Binder replacements against a bacterial NIPSNAP domain-containing protein

The target is a NIPSNAP domain-containing protein from bacteria.

Target sequence: MGSDPLIYIVDEMVAPPGQGRAFLDLYLREYVPGARERGLELDRVLVSPPVWLDGQPNTITVSWTVRGAEQWWRQRLGASRDPEVAAWWGRADDVLISRRRTTSCEYEDVEALGDV

Starting binder sequence: GKKNLSGAEREMNERIIAVLKVIFRAASERAYRIFLDERDPDQERKERKIERLLNLIEAVRKFKEELEAQ

Predicted structure:
């Protein structure tokens, strides 16, 4: 139990013009519960620009945390093997213009995450 | 657990722990290298290799914890 450092998993998702709110609603309904079951903690949900656009894309950024490299790896493998996760991203990719996921930690935590 | 280790036994445990830390780092780094290797598209093979490394990592951590509890 612990004080393992946080790992941040960030989805940056560009929704088509006028579809930002609808996509976020879909994400919160269909992706978020499974991610929580895998041990990810929802950190924040950001909308760019900070207004829903009708004629231009919104970028939606969702940040998640998990504590420690071992827990991150276990959830990563679990997600990779879960056909419902693949199905979700298939549906998301049918809607989104683009998406990118990054996995990061605070710069001070890099060495601790490689140590036992 | 056992509470009365000799000085030599404690020194041996410290040496073993140092080796376990090296194994942990090497296995962790290898898991990331496999994960990031864009040249190998076979996701199932990569997952199997990573899982074996994670099992090793977990065993190493547990053994280290056992030695420290002595």
């Amino acid at each position: 139990m612990g004080s393992d450092p946080l790992i941040y998993i960030v989805d940056e998702m560009v929704a088509p013009p006028g579809q930002g709110r609808a996509f976020l609603d879909l994400y919160l309904r269909e992706y978020v519960p499974g991610a929580r079951e895998r041990g990810l903690e929802l950190d924040r949900v950001l909308v760019s620009p900070p207004v829903w656009l009708d004629g231009q894309p919104n970028t939606i950024t969702v940040s998640w945390t998990v504590r420690g490299a071992e827990q991150w790896w276990r959830q990563r493998l679990g997600a990779s093997r879960d056909p419902e996760v693949a199905a979700w991203w298939g549906r998301a990719d049918d809607v989104l213009i683009s998406r990118r996921r990054t996995t990061s930690c605070e710069y001070e935590d890099v060495e601790a995450l490689g140590d036992v | 657990g056992k509470k009365n280790l000799s000085g030599a036994e404690r020194e041996m445990n410290e040496r073993i722990i140092a080796v376990l830390k090296v194994i942990f780092r090497a296995a962790s780094e290898r898991a990331y290298r496999i994960f990031l290797d864009e040249r190998d598209p076979d996701q199932e093979r990569k997952e199997r290799k990573i899982e074996r490394l994670l099992n090793l990592i977990e065993a190493v951590r547990k053994f280290k914890e056992e030695l420290e509890a002595q």

Every structure and outcome here is a computed prediction, and none has been confirmed by experiment.

Is Phe24Tyr an upgrade over the starting binder?

Prediction: Yes, it's an upgrade. The binder's Phe24 rests against target Gly114, Asp115 and Val116. Tyrosine keeps those loop contacts and also reaches target Glu70, making a hydrogen bond that plausibly explains the gain. Binder Glu51 adds a salt bridge to target Arg74. This candidate becomes the template, the design on which further replacements are made.

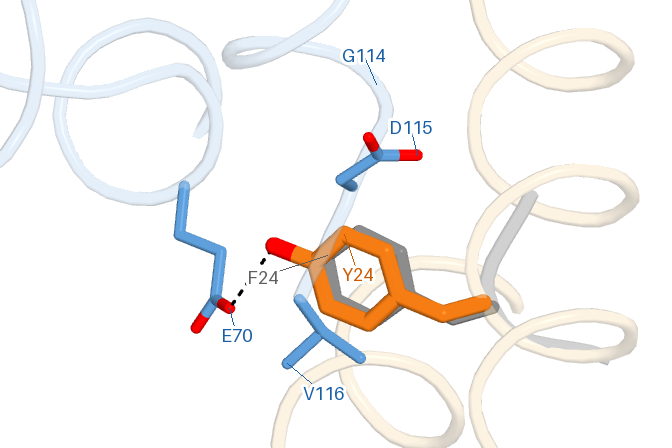
Phe24Tyr, with the old side chain gray, the new one orange, and target Glu70, Gly114, Asp115 and Val116 blue. Dashes in these pictures mark polar contacts in a single prediction; only those that persist from model to model count as bonds in the text.

Is Ala31Tyr bad news for binding?

Prediction: No, it's neutral news. Alanine sits against target Trp73, which the larger tyrosine only grazes. Binder Tyr24 shifts its hydrogen bond from target Glu70 to Trp73, and binder Lys21 gains a salt bridge to target Asp115. Gains and losses may cancel, and the template keeps Ala31.

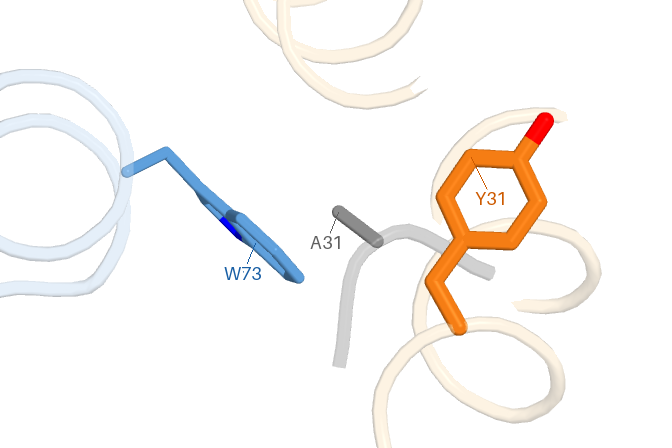
Ala31Tyr beside target Trp73, with the old binder laid onto the new pose.

After Arg25Lys, does the binder hold the target more or less avidly?

Prediction: Apparently neither; binding looks unchanged. Arginine forms salt bridges with target Glu111 and Asp115 and lies against Gly114, whereas lysine merely brushes Gly114. The positive charge remains, but the contacts don't explain why so little changes. Arg25 stays.

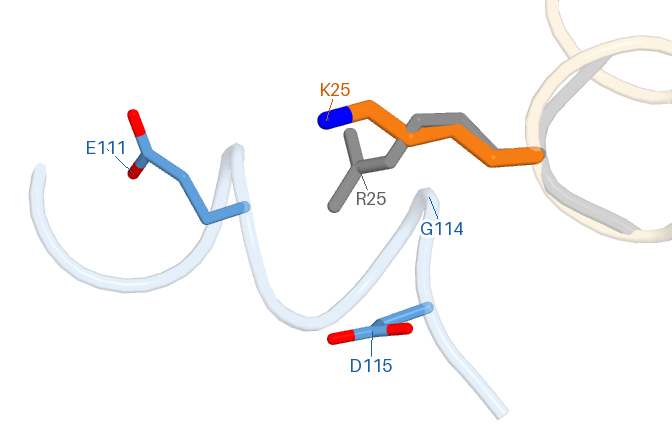
Arg25Lys with target Glu111, Gly114 and Asp115.

Is the Tyr32Trp candidate worse at binding than the template?

Prediction: No, it's better. Tyrosine contacts only target Trp73, while tryptophan extends to Trp72 and the strand residue Thr103 as well. Its broader ring system probably buries more of this aromatic patch. Trp32 joins the template.

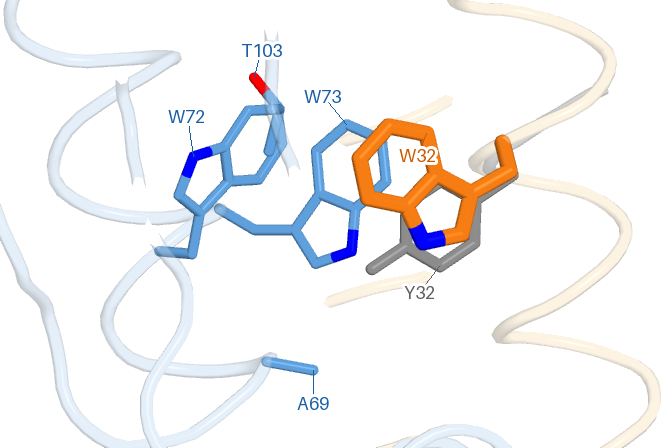
Tyr32Trp with target Ala69, Trp72, Trp73 and Thr103.

Is Lys64Met an upgrade over the template?

Prediction: No, it's a large downgrade. Both side chains touch target Val116 from the binder's second helix, but contacts disappear along the first: Lys21 leaves target Val116, Tyr24 stops packing against target Glu70, and Arg25 loses its hydrogen bond to the target's Glu111 backbone. Lysine's charge may help position the acidic end of the target chain. Lys64 is kept.

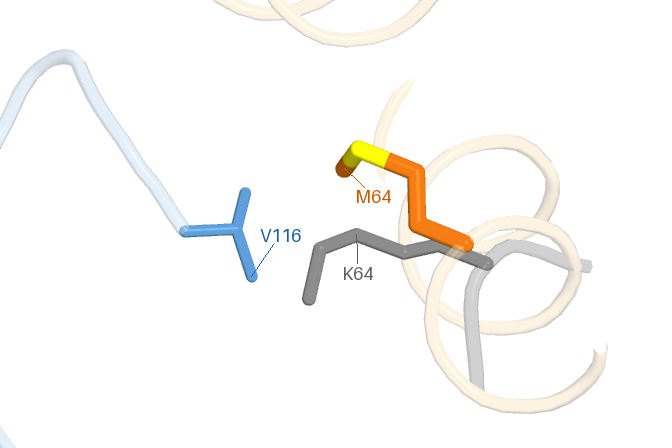
Lys64Met beside target Val116.

Are Glu47Ser and Arg61Gln together bad news for binding?

Prediction: Yes, binding suffers. On the binder's second helix, Ser47 retains a hydrogen bond to target Ser80 but lets go of Leu77. Gln61 still meets target Val116 but lacks arginine's salt bridge to Glu70, and binder Tyr24 loses its hold on that glutamate too. Disruption around Glu70 is a plausible cause, though this pair alone cannot assign blame. Neither replacement is kept.

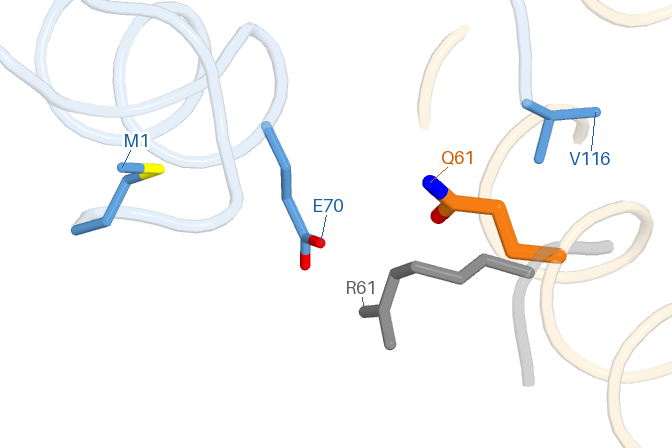
Arg61Gln with target Met1, Glu70 and Val116.

After Glu11Arg and Phe35Tyr, does the binder bind more or less avidly?

Prediction: Neither, it seems. Binder position 11 has no lasting target contact with either charge. At position 35, both rings lie against target Trp72, Trp73 and Arg76, so the hydroxyl brings no new partner. Binder Trp32 slips off target Thr103. The template is unchanged.

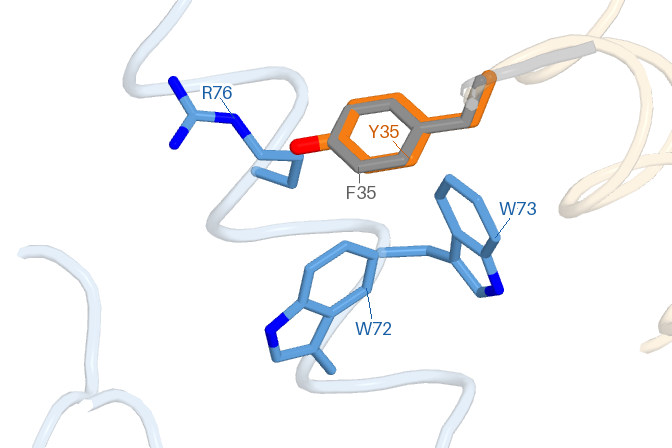
Phe35Tyr with target Trp72, Trp73 and Arg76.

Is the candidate with Glu51Gln and Glu58Arg worse at binding than the template?

Prediction: Yes, worse. Binder Gln51 stays against target Leu77 but trades a salt bridge with Arg81 for a hydrogen bond. Binder Arg58 finds no steady partner, whereas glutamate pairs with target Arg74; binder Leu54 and Asn55 also lose contact with that arginine. Making this face more positive may suit the arginine-rich target helix poorly, despite new bonds from binder Lys21 to the target's loop. Both glutamates stay in the template.

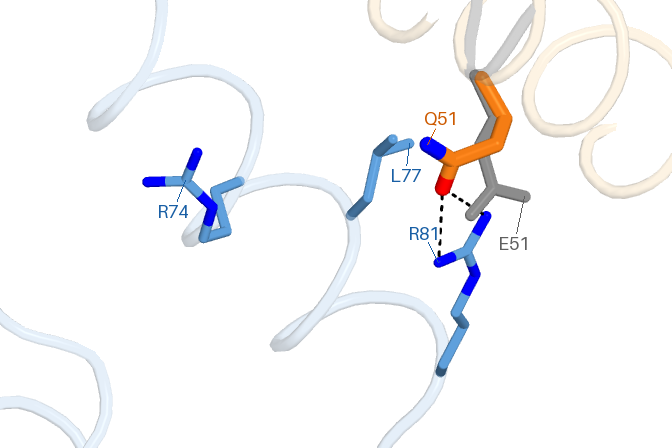
Glu51Gln with target Arg74, Leu77 and Arg81.

Is Ile57Met an upgrade for binding?

Prediction: Yes, it's an upgrade. Isoleucine, on the binder's second helix, presses against target Glu70, while methionine hardly reaches it. An unbranched, flexible side chain might ease the fit, but the contacts don't account for the gain. Met57 is carried forward.

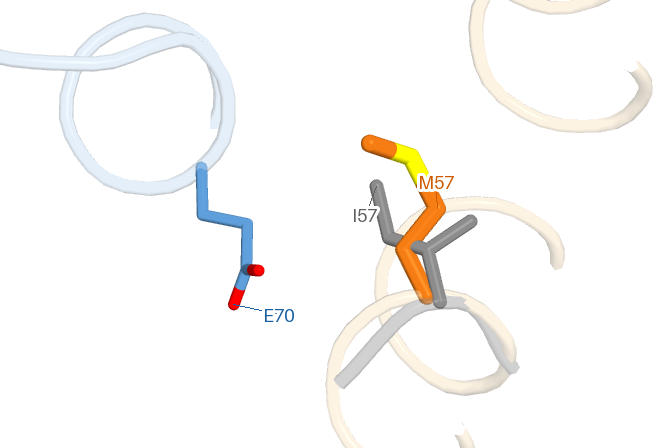
Ile57Met beside target Glu70.

Is combining Phe35Tyr with Glu58Ile bad news?

Prediction: No, good news: modelled binding rises. Binder Tyr35 keeps phenylalanine's contacts with target Trp72, Trp73 and Arg76. Binder Glu58 has mixed surroundings, attracted to target Arg74 but close to the like charge of Glu70; isoleucine only skims both. Relieving that repulsion may outweigh losing the salt bridge, though neither replacement is tested alone. Elsewhere, binder Glu47 settles against target Ser80, and binder Asn55 loses its hydrogen bond to target Arg74. Both replacements enter the template.

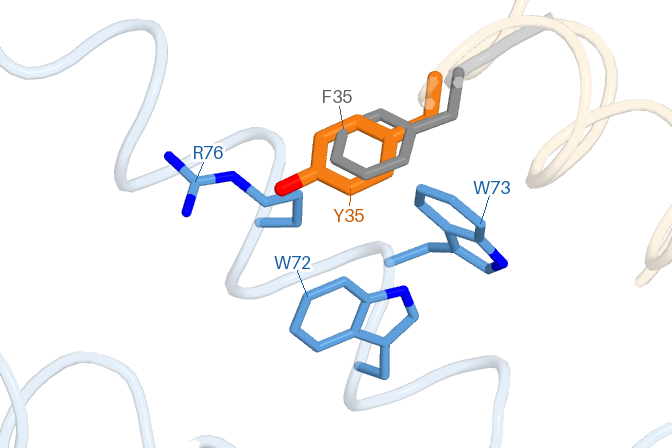
Phe35Tyr among target Trp72, Trp73 and Arg76.

After Tyr24Phe, does the binder bind more or less avidly?

Prediction: Less avidly, it seems. The ring still lies along target Gly114, Asp115 and Val116, but its hydrogen bond and packing with Glu70 are gone. Binder Ile58 moves against that glutamate without making up the loss. This reversal supports a role for the hydroxyl, and Tyr24 stays.

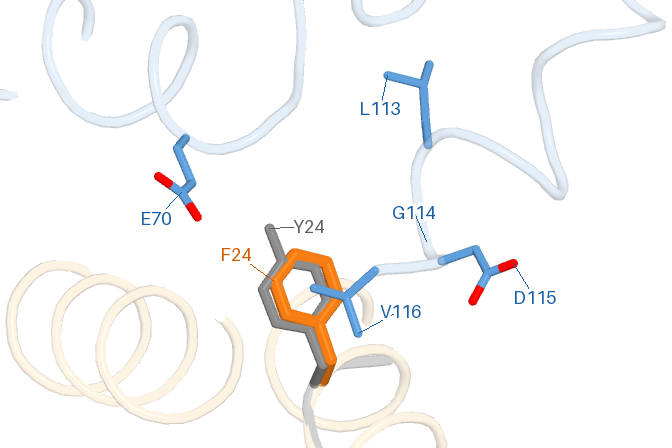
Tyr24Phe with target Glu70 and Leu113 through Val116.

Is the Ile58Trp candidate worse at binding than the template?

Prediction: Yes, far worse. Isoleucine lightly touches target Glu70 and Arg74, and tryptophan, for all its size, only grazes Glu70. Binder Glu47 comes away from target Ser80, while binder Lys21 gains bonds to target Asp115 and Val116. The bulky ring may fit poorly here, but the contacts don't explain so large a drop. Ile58 remains.

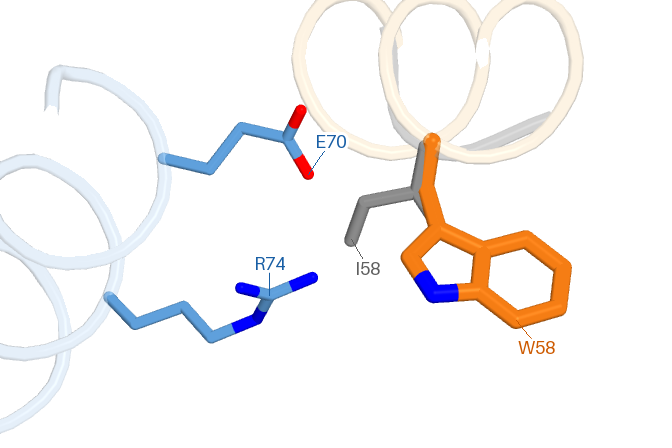
Ile58Trp with target Glu70 and Arg74.

Is Glu47Ser on its own an upgrade?

Prediction: No, it's a sideways move. Glutamate leans on target Leu77 and Ser80, and the shorter serine offers a hydrogen bond to Ser80 instead. This tolerance points to Arg61Gln as the likelier culprit in the earlier pair, although the template has changed since. Glu47 is retained.

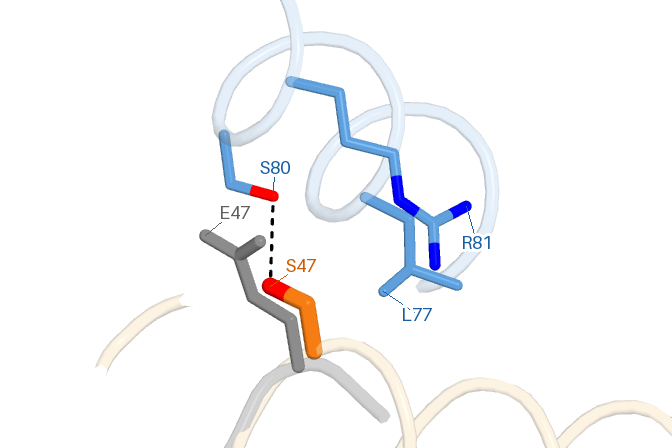
Glu47Ser with target Leu77, Ser80 and Arg81.

Are Tyr24Phe and Tyr35Trp together bad news for binding?

Prediction: Yes, binding is expected to suffer. Binder Phe24 touches target Glu70 but cannot hydrogen-bond to it. Binder Trp35 keeps target Trp73 and Arg76 but loses Trp72. Since Tyr24Phe is unfavorable alone, the tryptophan's share is uncertain. Neither is adopted.

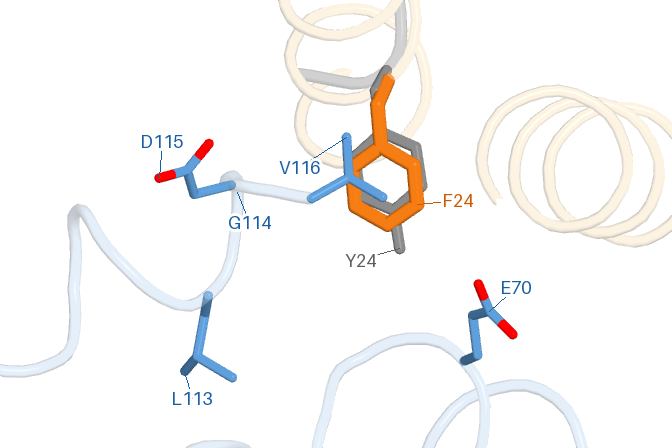
Tyr24Phe beside target Glu70, Leu113, Gly114, Asp115 and Val116.

After Trp32Ala, does the binder bind more or less avidly?

Prediction: Less avidly, it appears. Tryptophan spans target Trp72, Trp73 and Thr103, while alanine's methyl group scarcely reaches Trp73. Together with the tyrosine comparison, this suggests that the site rewards a broad aromatic surface. The template keeps Trp32.

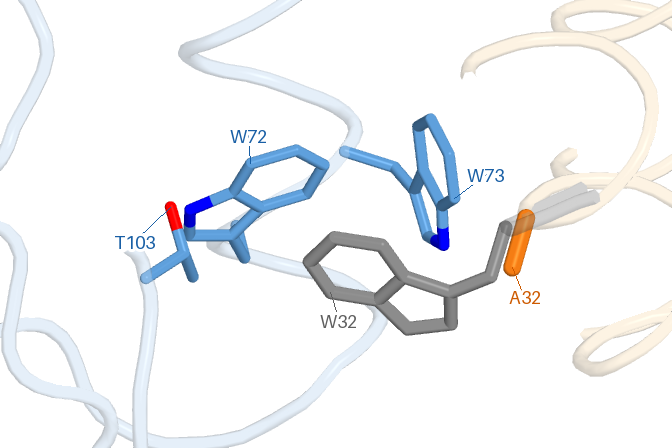
Trp32Ala with target Trp72, Trp73 and Thr103.

Is the Ala31Trp candidate worse at binding than the template?

Prediction: Yes, much worse. Tryptophan keeps alanine's contact with target Trp73 and adds Ala69, so lost contacts are not the explanation. Tyrosine is tolerated here in an earlier template, but the larger fused rings may be too much to accommodate. Ala31 stays.

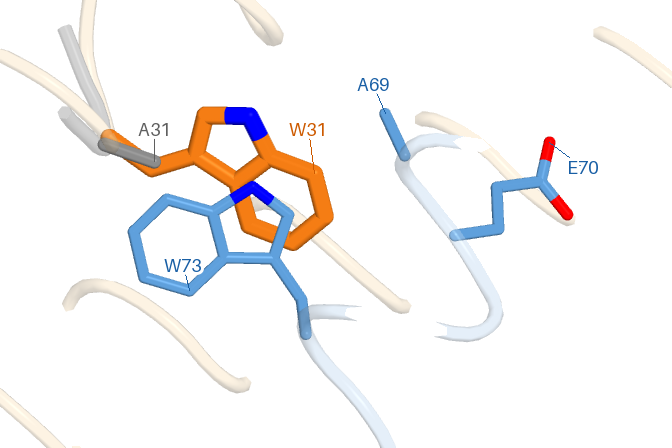
Ala31Trp with target Ala69, Glu70 and Trp73.

The best design overall carries Phe24Tyr, Tyr32Trp, Phe35Tyr, Ile57Met and Glu58Ile. It is predicted to bind far better than the start, with a confidently modelled interface.

Final binder sequence: GKKNLSGAEREMNERIIAVLKVIYRAASERAWRIYLDERDPDQERKERKIERLLNLMIAVRKFKEELEAQ

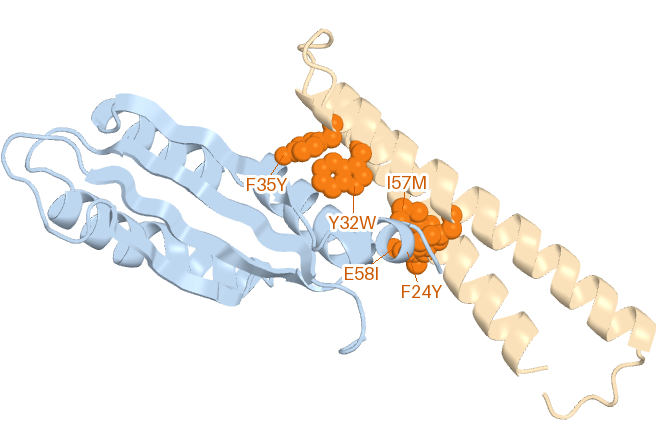
The final complex, with the target pale blue, the binder pale orange and side chains that differ from the start as orange spheres.

On the binder's first helix, the predictions favor aromatic side chains around target Trp72 and Trp73: tryptophan at 32 and tyrosine or phenylalanine at 35, with alanine sufficient at 31. They favor tyrosine at 24, whose ring lies on the target's terminal loop while its hydroxyl reaches target Glu70. Arginine and lysine both serve at 25, beside that acidic loop.

On the second helix, the favored design sets nonpolar Ile50 and Leu54 against target Trp73, pairs Glu51 with target Arg81 and Arg61 with target Glu70, and keeps Lys64 beside target Val116. Methionine is preferred to isoleucine at 57, isoleucine does well at 58 in combination with Tyr35, and 47 accepts glutamate or serine. The predictions argue most strongly against tryptophan at 31 or 58 and methionine at 64. They also discourage removing the hydroxyl at 24, shrinking 32, combining Gln51 with Arg58 and, probably, giving up the positive charge at 61.